# Designing a nanobody against ClpS

The target is the ATP-dependent Clp protease adaptor protein ClpS from Agrococcus, or possibly one domain of it. The binder is a 122-residue nanobody with three recognition loops, CDR1 to CDR3.

Target sequence: MSEVEQPSDTWSTVLWDDEVTLQPYVVHVLMHRFGLTRERALELMELAQRDGRAVVAHGAREEQEMHVAGLHGDGLLATLERAAS

Starting nanobody: QVQLQESGGGLVQAGGSLRLSCAASGNTSGIFIWGWYRQAPGKEREFVAGINRRGKTSYADSVKGRFTISRDNAKNTVYLQMNSLKPEDTAVYYCAVLARVITGPLPYYQYWGQGTQVTVSS

Co-folded model of the target and the binder:
């Protein structure tokens, strides 16, 4: 199913806090899946814990769909959301 | 699969309150995240509030202090209590859940309700 996307529209990969997933594992996944530094991955993990969720990536819909699917395969809770412009 | 039915929308004056409900049916034991989103005319759908299995809540900045999300596990229902409503809260409100999928290539999938209209008049 292919739909025309508006130029400039972006999508977000949102990570949700998960009470059972160990912090080092979350940090590991963020570093390796998104190419983040350890420091940035820690910041996002802590943001998700503090706020219940955190945006961990932005970009084209198809790319964020793949990120969400990848996070699900890693056992993490993630959703795809339209980013505010 | 999961089916969602929203209710509680309507017309209300600014400053008023509404309580939205979203009843889930089907494979509800696999739900991990319950959420409310909204879409105003001419705008993109935006996050409003979410809650996880342990009751940890998240809110968009625009609704903090005015809206409260809650769950009744026995009824498989999530609620959005909306107080101090403003005209800019006018939107179609959607319930969504993130749930484990028994079949298919991915372990999780996000299911959406049909939406309920909330209109706040000045």
């Amino acid at each position: 199913m292919s739909e025309v996307e508006q130029p400039s529209d972006t999508w977000s990969t949102v990570l949700w806090d998960d009470e059972v997933t160990l912090q080092p594992y979350v940090v590991h996944v963020l570093m390796h899946r998104f190419g983040l530094t350890r420091e940035r991955a820690l910041e996002l993990m802590e943001l998700a814990q503090r706020d219940g969720r955190a945006v961990v990536a932005h970009g084209a819909r198809e790319e964020q769909e793949m990120h969400v699917a990848g996070l699900h395969g890693d056992g993490l809770l993630a959703t795809l959301e339209r980013a505010a412009s | 699969q999961v089916q969602l039915q929203e209710s509680g929308g309507g017309l209300v004056q600014a400053g008023g309150s509404l309580r939205l409900s979203c009843a889930a049916s089907g494979n509800t034991s696999g739900i991990f995240i319950w959420g409310w989103y909204r879409q105003a005319p001419g705008k993109e759908r935006e996050f409003v509030a979410g809650i996880n299995r342990r009751g940890k809540t998240s809110y968009a900045d625009s609704v903090k202090g005015r809206f409260t999300i809650s769950r009744d596990n026995a009824k498989n229902t999530v609620y959005l209590q909306m107080n101090s409503l403003k005209p800019e809260d006018t939107a179609v409100y959607y319930c969504a859940v993130l749930a484990r999928v028994i079949t298919g290539p991915l372990p999780y999938y996000q299911y959406w309700g049909q939406g309920t209209q909330v209109t706040v008049s000045s």

The target's site includes strand residues Trp16 and Thr79, loops around Asp18 and Leu77, and helical His72. Numbering is sequential along each chain, with no antibody scheme.

All structures and outcomes here are computed, not measured, and real binding may differ. Each variant is compared with the parent, the best design so far.

## Phenylalanine 32 to valine, tyrosine 108 to aspartate

Problem: How do these CDR1 and CDR3 edits fare?

Solution: The variant underperforms in silico. Val32 still meets the target's Leu77, but Asp108 loses tyrosine's packing against target His72 and Leu77. A short, charged side chain probably suits this patch poorly, though the edits cannot be separated.

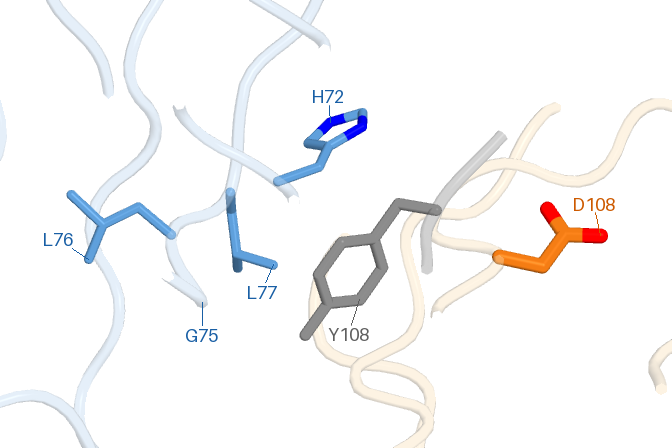
Tyrosine 108 (gray) to aspartate (orange), with target His72, Gly75, Leu76 and Leu77 (blue). The close-ups each come from a single predicted structure, whose polar contacts are dashed; some don't hold up in repeat predictions, and the text doesn't count them.

## Phenylalanine 32 to tyrosine, asparagine 52 to lysine

Problem: What follows from adding a hydroxyl in CDR1 and a charge in CDR2?

Solution: The pair is predicted to weaken binding. Tyr32 keeps the contact with target Leu77. Asn52 only grazes the target's Asp17, whereas lysine lies against Trp16 and Asp17 and hydrogen-bonds to the target backbone at Asp17 and Gly52. These gains leave the decline unexplained.

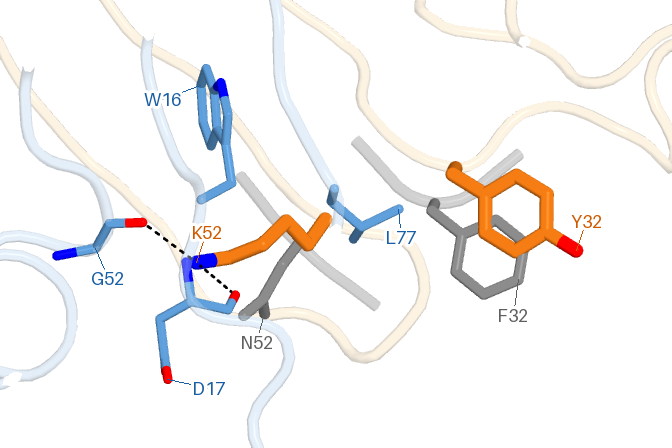
Asparagine 52 to lysine and phenylalanine 32 to tyrosine, with target Trp16, Asp17, Gly52 and Leu77.

## Leucine 98 to phenylalanine

Problem: How does a ring at the base of CDR3 fare?

Solution: It is strongly disfavored by the calculation. The side chain leaves the target's Leu77 for Thr79, and binder Tyr37 stops packing against target Glu81. The rigid ring may be too bulky here.

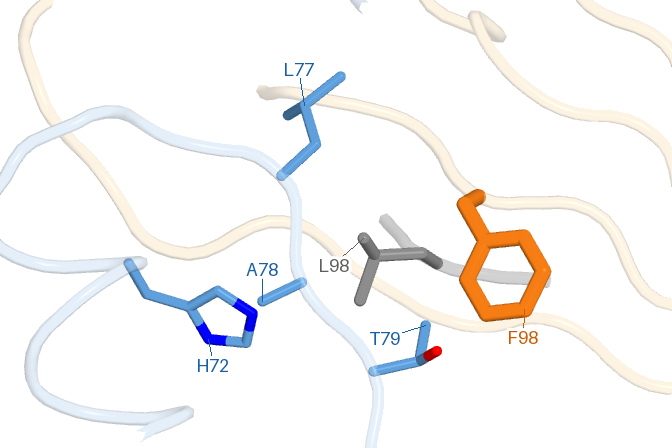
Leucine 98 to phenylalanine, with target His72, Leu77, Ala78 and Thr79.

## Arginine 54 to asparagine, leucine 98 to isoleucine

Problem: What comes of removing a CDR2 charge and reshaping a CDR3 side chain?

Solution: Predicted binding diminishes. Asn54 makes a hydrogen bond to target Glu19 in place of arginine's salt bridge, while Ile98 keeps target Leu77 and adds Thr79. The lost charge pairing is a plausible cause, but neither edit is isolated.

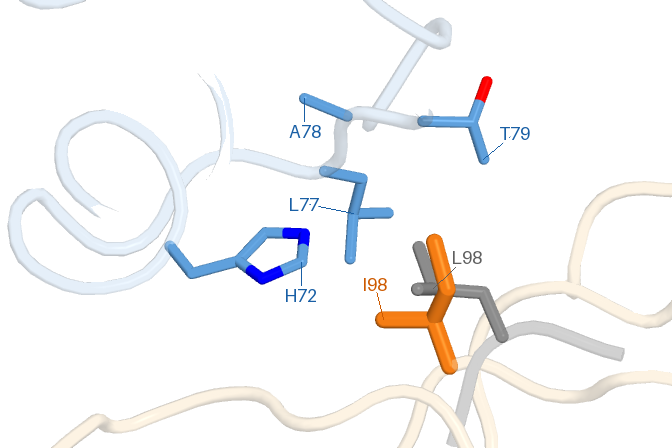
Leucine 98 to isoleucine, with target His72, Leu77, Ala78 and Thr79.

## Phenylalanine 32 to leucine, tyrosine 108 to isoleucine

Problem: What happens when rings in CDR1 and CDR3 become aliphatic?

Solution: The variant outperforms the parent in silico, and both edits carry forward. Leu32 stays on the target's Leu77. Ile108 retains His72 and Leu77, adds Gly75 and Leu76, and forms a backbone-to-backbone hydrogen bond with His72. Binder Arg100 gains a salt bridge to target Asp18 and a bond to the Gly75 backbone, although Tyr37 loses target Glu81. The loop may sit more snugly, but the credit belongs to the pair.

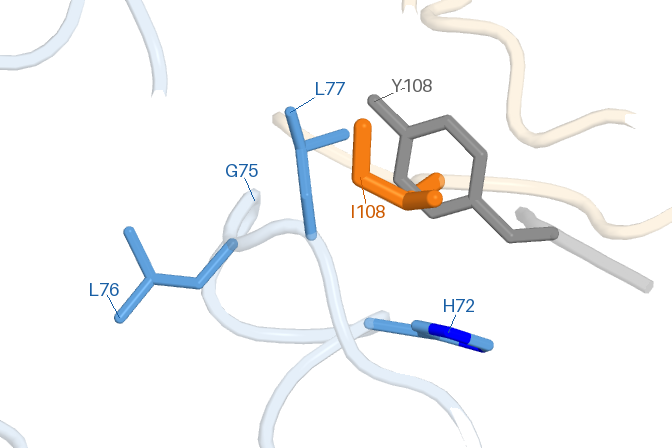
Tyrosine 108 to isoleucine, with target His72, Gly75, Leu76 and Leu77.

## Lysine 56 to arginine

Problem: Does the kind of positive side chain matter at this CDR2 position?

Solution: The edit is predicted to be harmless, with no clear gain, so the parent stays. Like lysine, arginine touches target Asp51 and bonds to the Arg50 backbone. It adds an Asp51 backbone bond and packing on Gly52. Either long hydrogen-bond donor seems adequate.

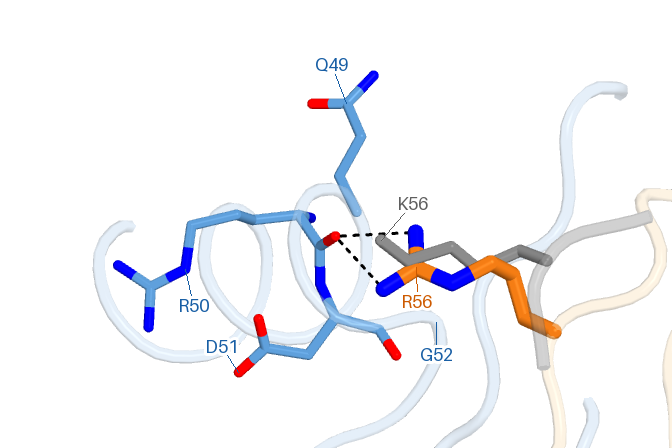
Lysine 56 to arginine, with target Gln49, Arg50, Asp51 and Gly52.

## Glycine 50 to tryptophan, leucine 106 to tyrosine

Problem: What do added rings in CDR2 and CDR3 do?

Solution: Together they are predicted to be harmful. Gly50 hardly reaches the target's Trp16, whereas tryptophan presses on Trp16 and Thr79. Binder Phe47 meanwhile loses target Trp16 and Arg53, suggesting that the new ring crowds it out. Position 106 remains peripheral, so its share is unclear.

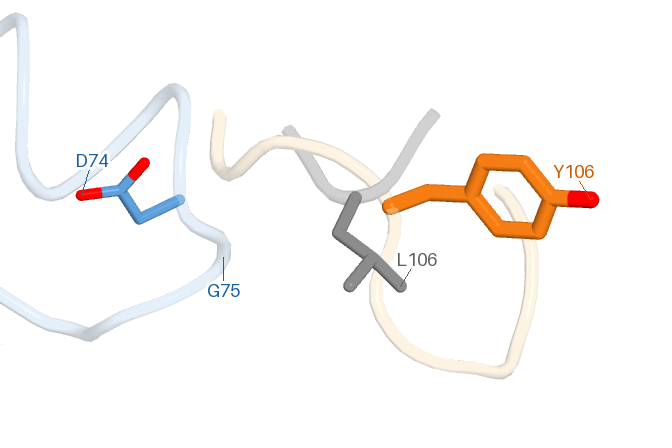
Leucine 106 to tyrosine, with target Asp74 and Gly75.

## Arginine 100 to proline, isoleucine 108 to tyrosine

Problem: How does CDR3 respond to a proline and its original tyrosine?

Solution: The calculation disfavors this variant. The binder shifts on the target, and Pro100 replaces neither arginine's salt bridge to target Asp18 nor its bond to Gly75. Tyr108 retains only packing on target His72. Either loss could be responsible.

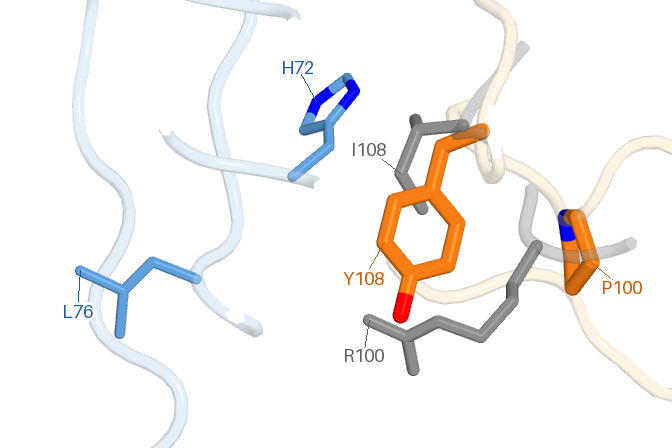
Isoleucine 108 to tyrosine and arginine 100 to proline, with target His72 and Leu76 and the old binder overlaid on the new pose.

## Isoleucine 108 to leucine

Problem: Does moving the branch of this CDR3 side chain matter?

Solution: Predicted binding is about the same, and isoleucine stays. Leucine packs only on target His72 and lacks the backbone hydrogen bond, so that bond appears dispensable. Renewed contacts from binder Tyr37 to target Glu81 and from Glu44 to target Arg82 may compensate.

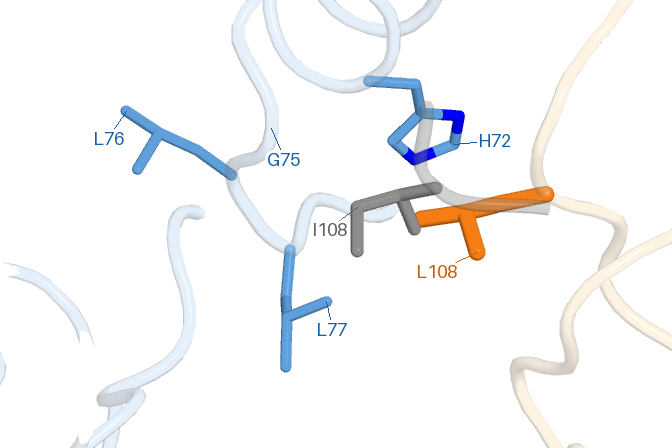
Isoleucine 108 to leucine, with target His72, Gly75, Leu76 and Leu77.

## Leucine 98 to glutamine, isoleucine 102 to proline

Problem: What is the effect of an amide and a proline in CDR3?

Solution: The pair is predicted to boost binding and joins the parent. Leu98 lies against target Leu77, Ala78 and Thr79, whereas glutamine hydrogen-bonds to His72 and the Ala78 backbone. A flexible amide plausibly satisfies polar groups that leucine cannot. Binder framework residues 44 to 46 also gain contacts with target Arg61 and Arg82. Neither residue at 102 holds the target, but proline may contribute by stiffening the loop.

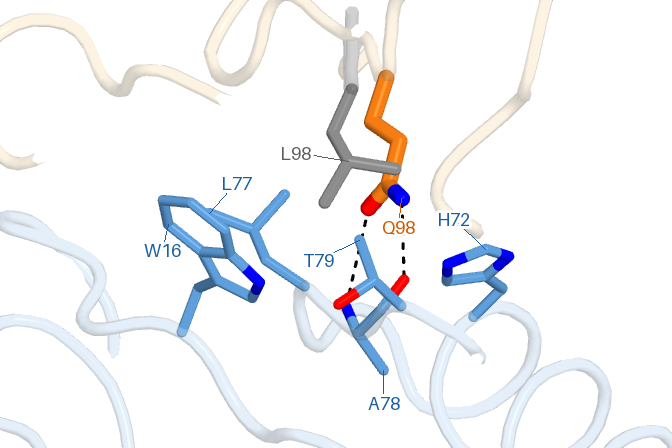
Leucine 98 to glutamine, with target Trp16, His72, Leu77, Ala78 and Thr79.

## Glutamine 98 to tyrosine, arginine 100 to valine

Problem: How do these two CDR3 replacements compare with the parent?

Solution: They underperform by a wide margin in silico. The binder repositions, Tyr98 trades glutamine's hydrogen bonds for packing on target Thr79, and Val100 loses arginine's links to target Asp18 and Gly75. The ring's behavior echoes phenylalanine at 98, though losing arginine may also matter.

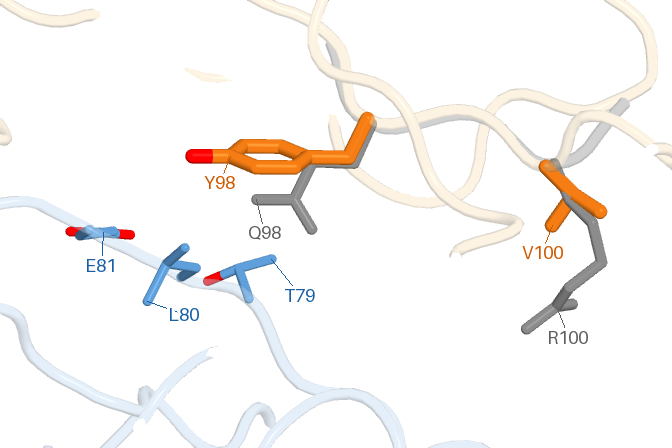
Glutamine 98 to tyrosine and arginine 100 to valine, with target Thr79, Leu80 and Glu81 and the old binder overlaid on the new pose.

## Leucine 32 to arginine, isoleucine 108 to valine

Problem: What do a CDR1 charge and a shorter CDR3 side chain change?

Solution: The calculation shows no clear preference, so neither edit is kept. Arg32 still rests on target Leu77, presumably through its hydrocarbon stem. Valine, branched at the same carbon as isoleucine, reproduces its contacts, including the backbone bond to target His72.

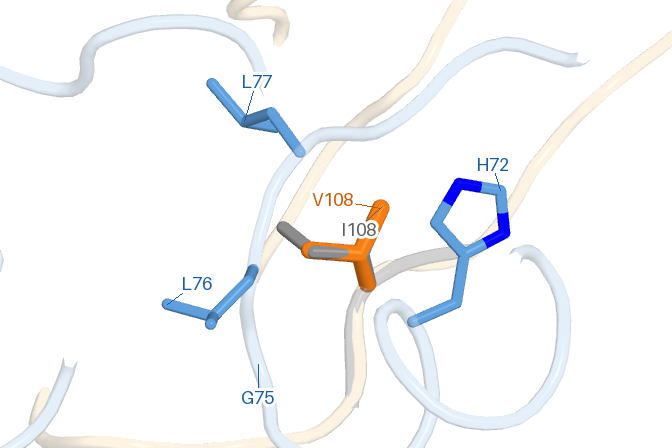
Isoleucine 108 to valine, with target His72, Gly75, Leu76 and Leu77.

## Glutamine 110 to glutamate

Problem: What does a negative charge late in CDR3 do?

Solution: It is predicted to be neutral, and glutamine remains. Both side chains merely brush the target's His72, probably too lightly for the charge to count.

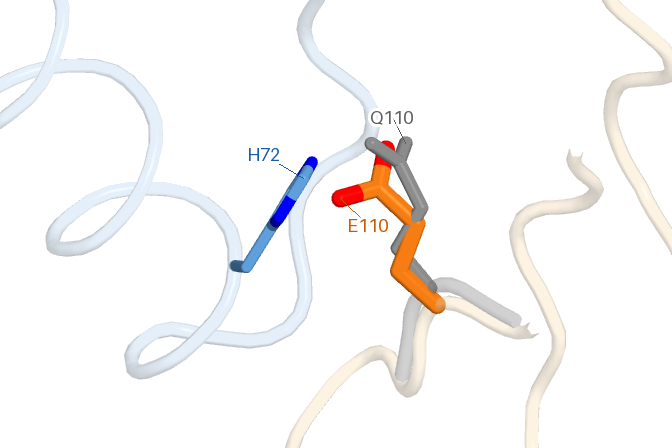
Glutamine 110 to glutamate, with target His72.

## Isoleucine 51 to phenylalanine, serine 58 to tyrosine

Problem: How does CDR2 fare with two new rings?

Solution: The variant roughly ties in silico and is set aside. Position 51 stays marginal to target Trp16. Tyr58 keeps serine's packing on target Trp16 and Arg53, adds Gly52, and swaps the Arg53 hydrogen bond for one to the Asp51 backbone. Binder Arg54 loses a salt bridge to target Asp17, perhaps offsetting any gain.

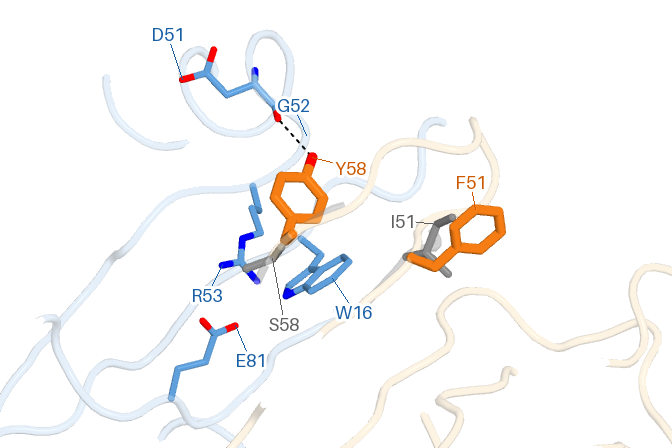
Serine 58 to tyrosine and isoleucine 51 to phenylalanine, with target Trp16, Asp51, Gly52, Arg53 and Glu81.

## Leucine 106 to isoleucine, proline 107 to alanine

Problem: How sensitive is this stretch of CDR3?

Solution: Predicted binding is essentially unchanged, and the parent stands. Old and new residues alike only skim the target around Gly73 and Gly75, which may explain the tolerance.

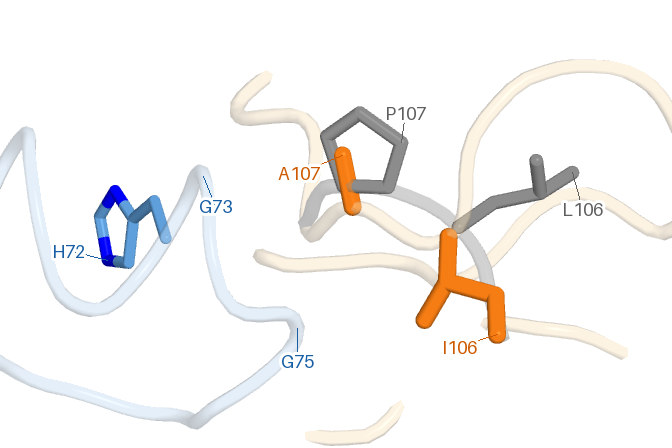
Proline 107 to alanine and leucine 106 to isoleucine, with target His72, Gly73 and Gly75.

## Serine 58 to glycine

Problem: What happens when this CDR2 side chain is removed?

Solution: The edit is predicted to be helpful and is kept. Serine packs on target Trp16 and Arg53 and hydrogen-bonds to Arg53, while glycine scarcely reaches either. The contacts do not explain the gain. Backbone freedom might, but simple crowding seems unlikely because the variant with tyrosine here holds level.

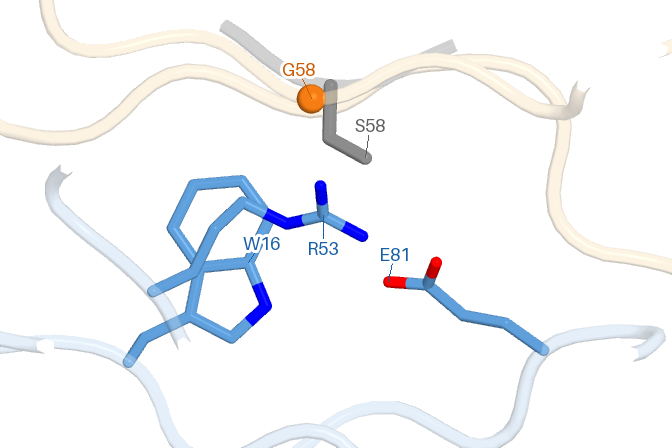
Serine 58 to glycine, with target Trp16, Arg53 and Glu81.

## The resulting design

The best design carries Leu32, Gly58, Gln98, Pro102 and Ile108. It far outperforms the starting nanobody in silico, with a confidently predicted interface.

Final sequence: QVQLQESGGGLVQAGGSLRLSCAASGNTSGILIWGWYRQAPGKEREFVAGINRRGKTGYADSVKGRFTISRDNAKNTVYLQMNSLKPEDTAVYYCAVQARVPTGPLPIYQYWGQGTQVTVSS

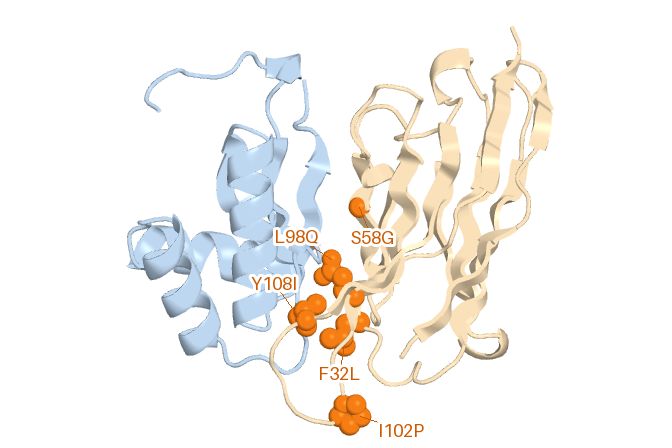
The final complex, with the target pale blue, the binder pale orange and side chains that differ from the start as orange spheres.

## What this target wants from a binder

The predictions favor a CDR3 that mixes compact packing with polar contacts. Position 108 suits an aliphatic side chain, whether isoleucine, valine or leucine, beside target His72. Glutamine at 98 supplies hydrogen bonds to target His72 and Ala78, and arginine at 100 pairs with target Asp18. Pro102 accompanies Gln98, with no separately established benefit.

Binder Leu32 and Ile33 cover target Leu77, while Ile33 and Phe47 cover Trp16. In CDR2, the calculation favors glycine at 58 and accepts lysine or arginine at 56, with Arg54 facing the target's acidic Asp17 and Glu19. Framework Glu44 and Glu46 pair with target Arg61 and Arg82, though neither is varied here.

The predictions argue most clearly against an aromatic ring at 98. Evidence from paired edits also cautions against losing Arg54 or Arg100, placing aspartate or tyrosine at 108, and introducing tryptophan at 50 or lysine at 52. Added contacts alone do not reliably improve predicted binding.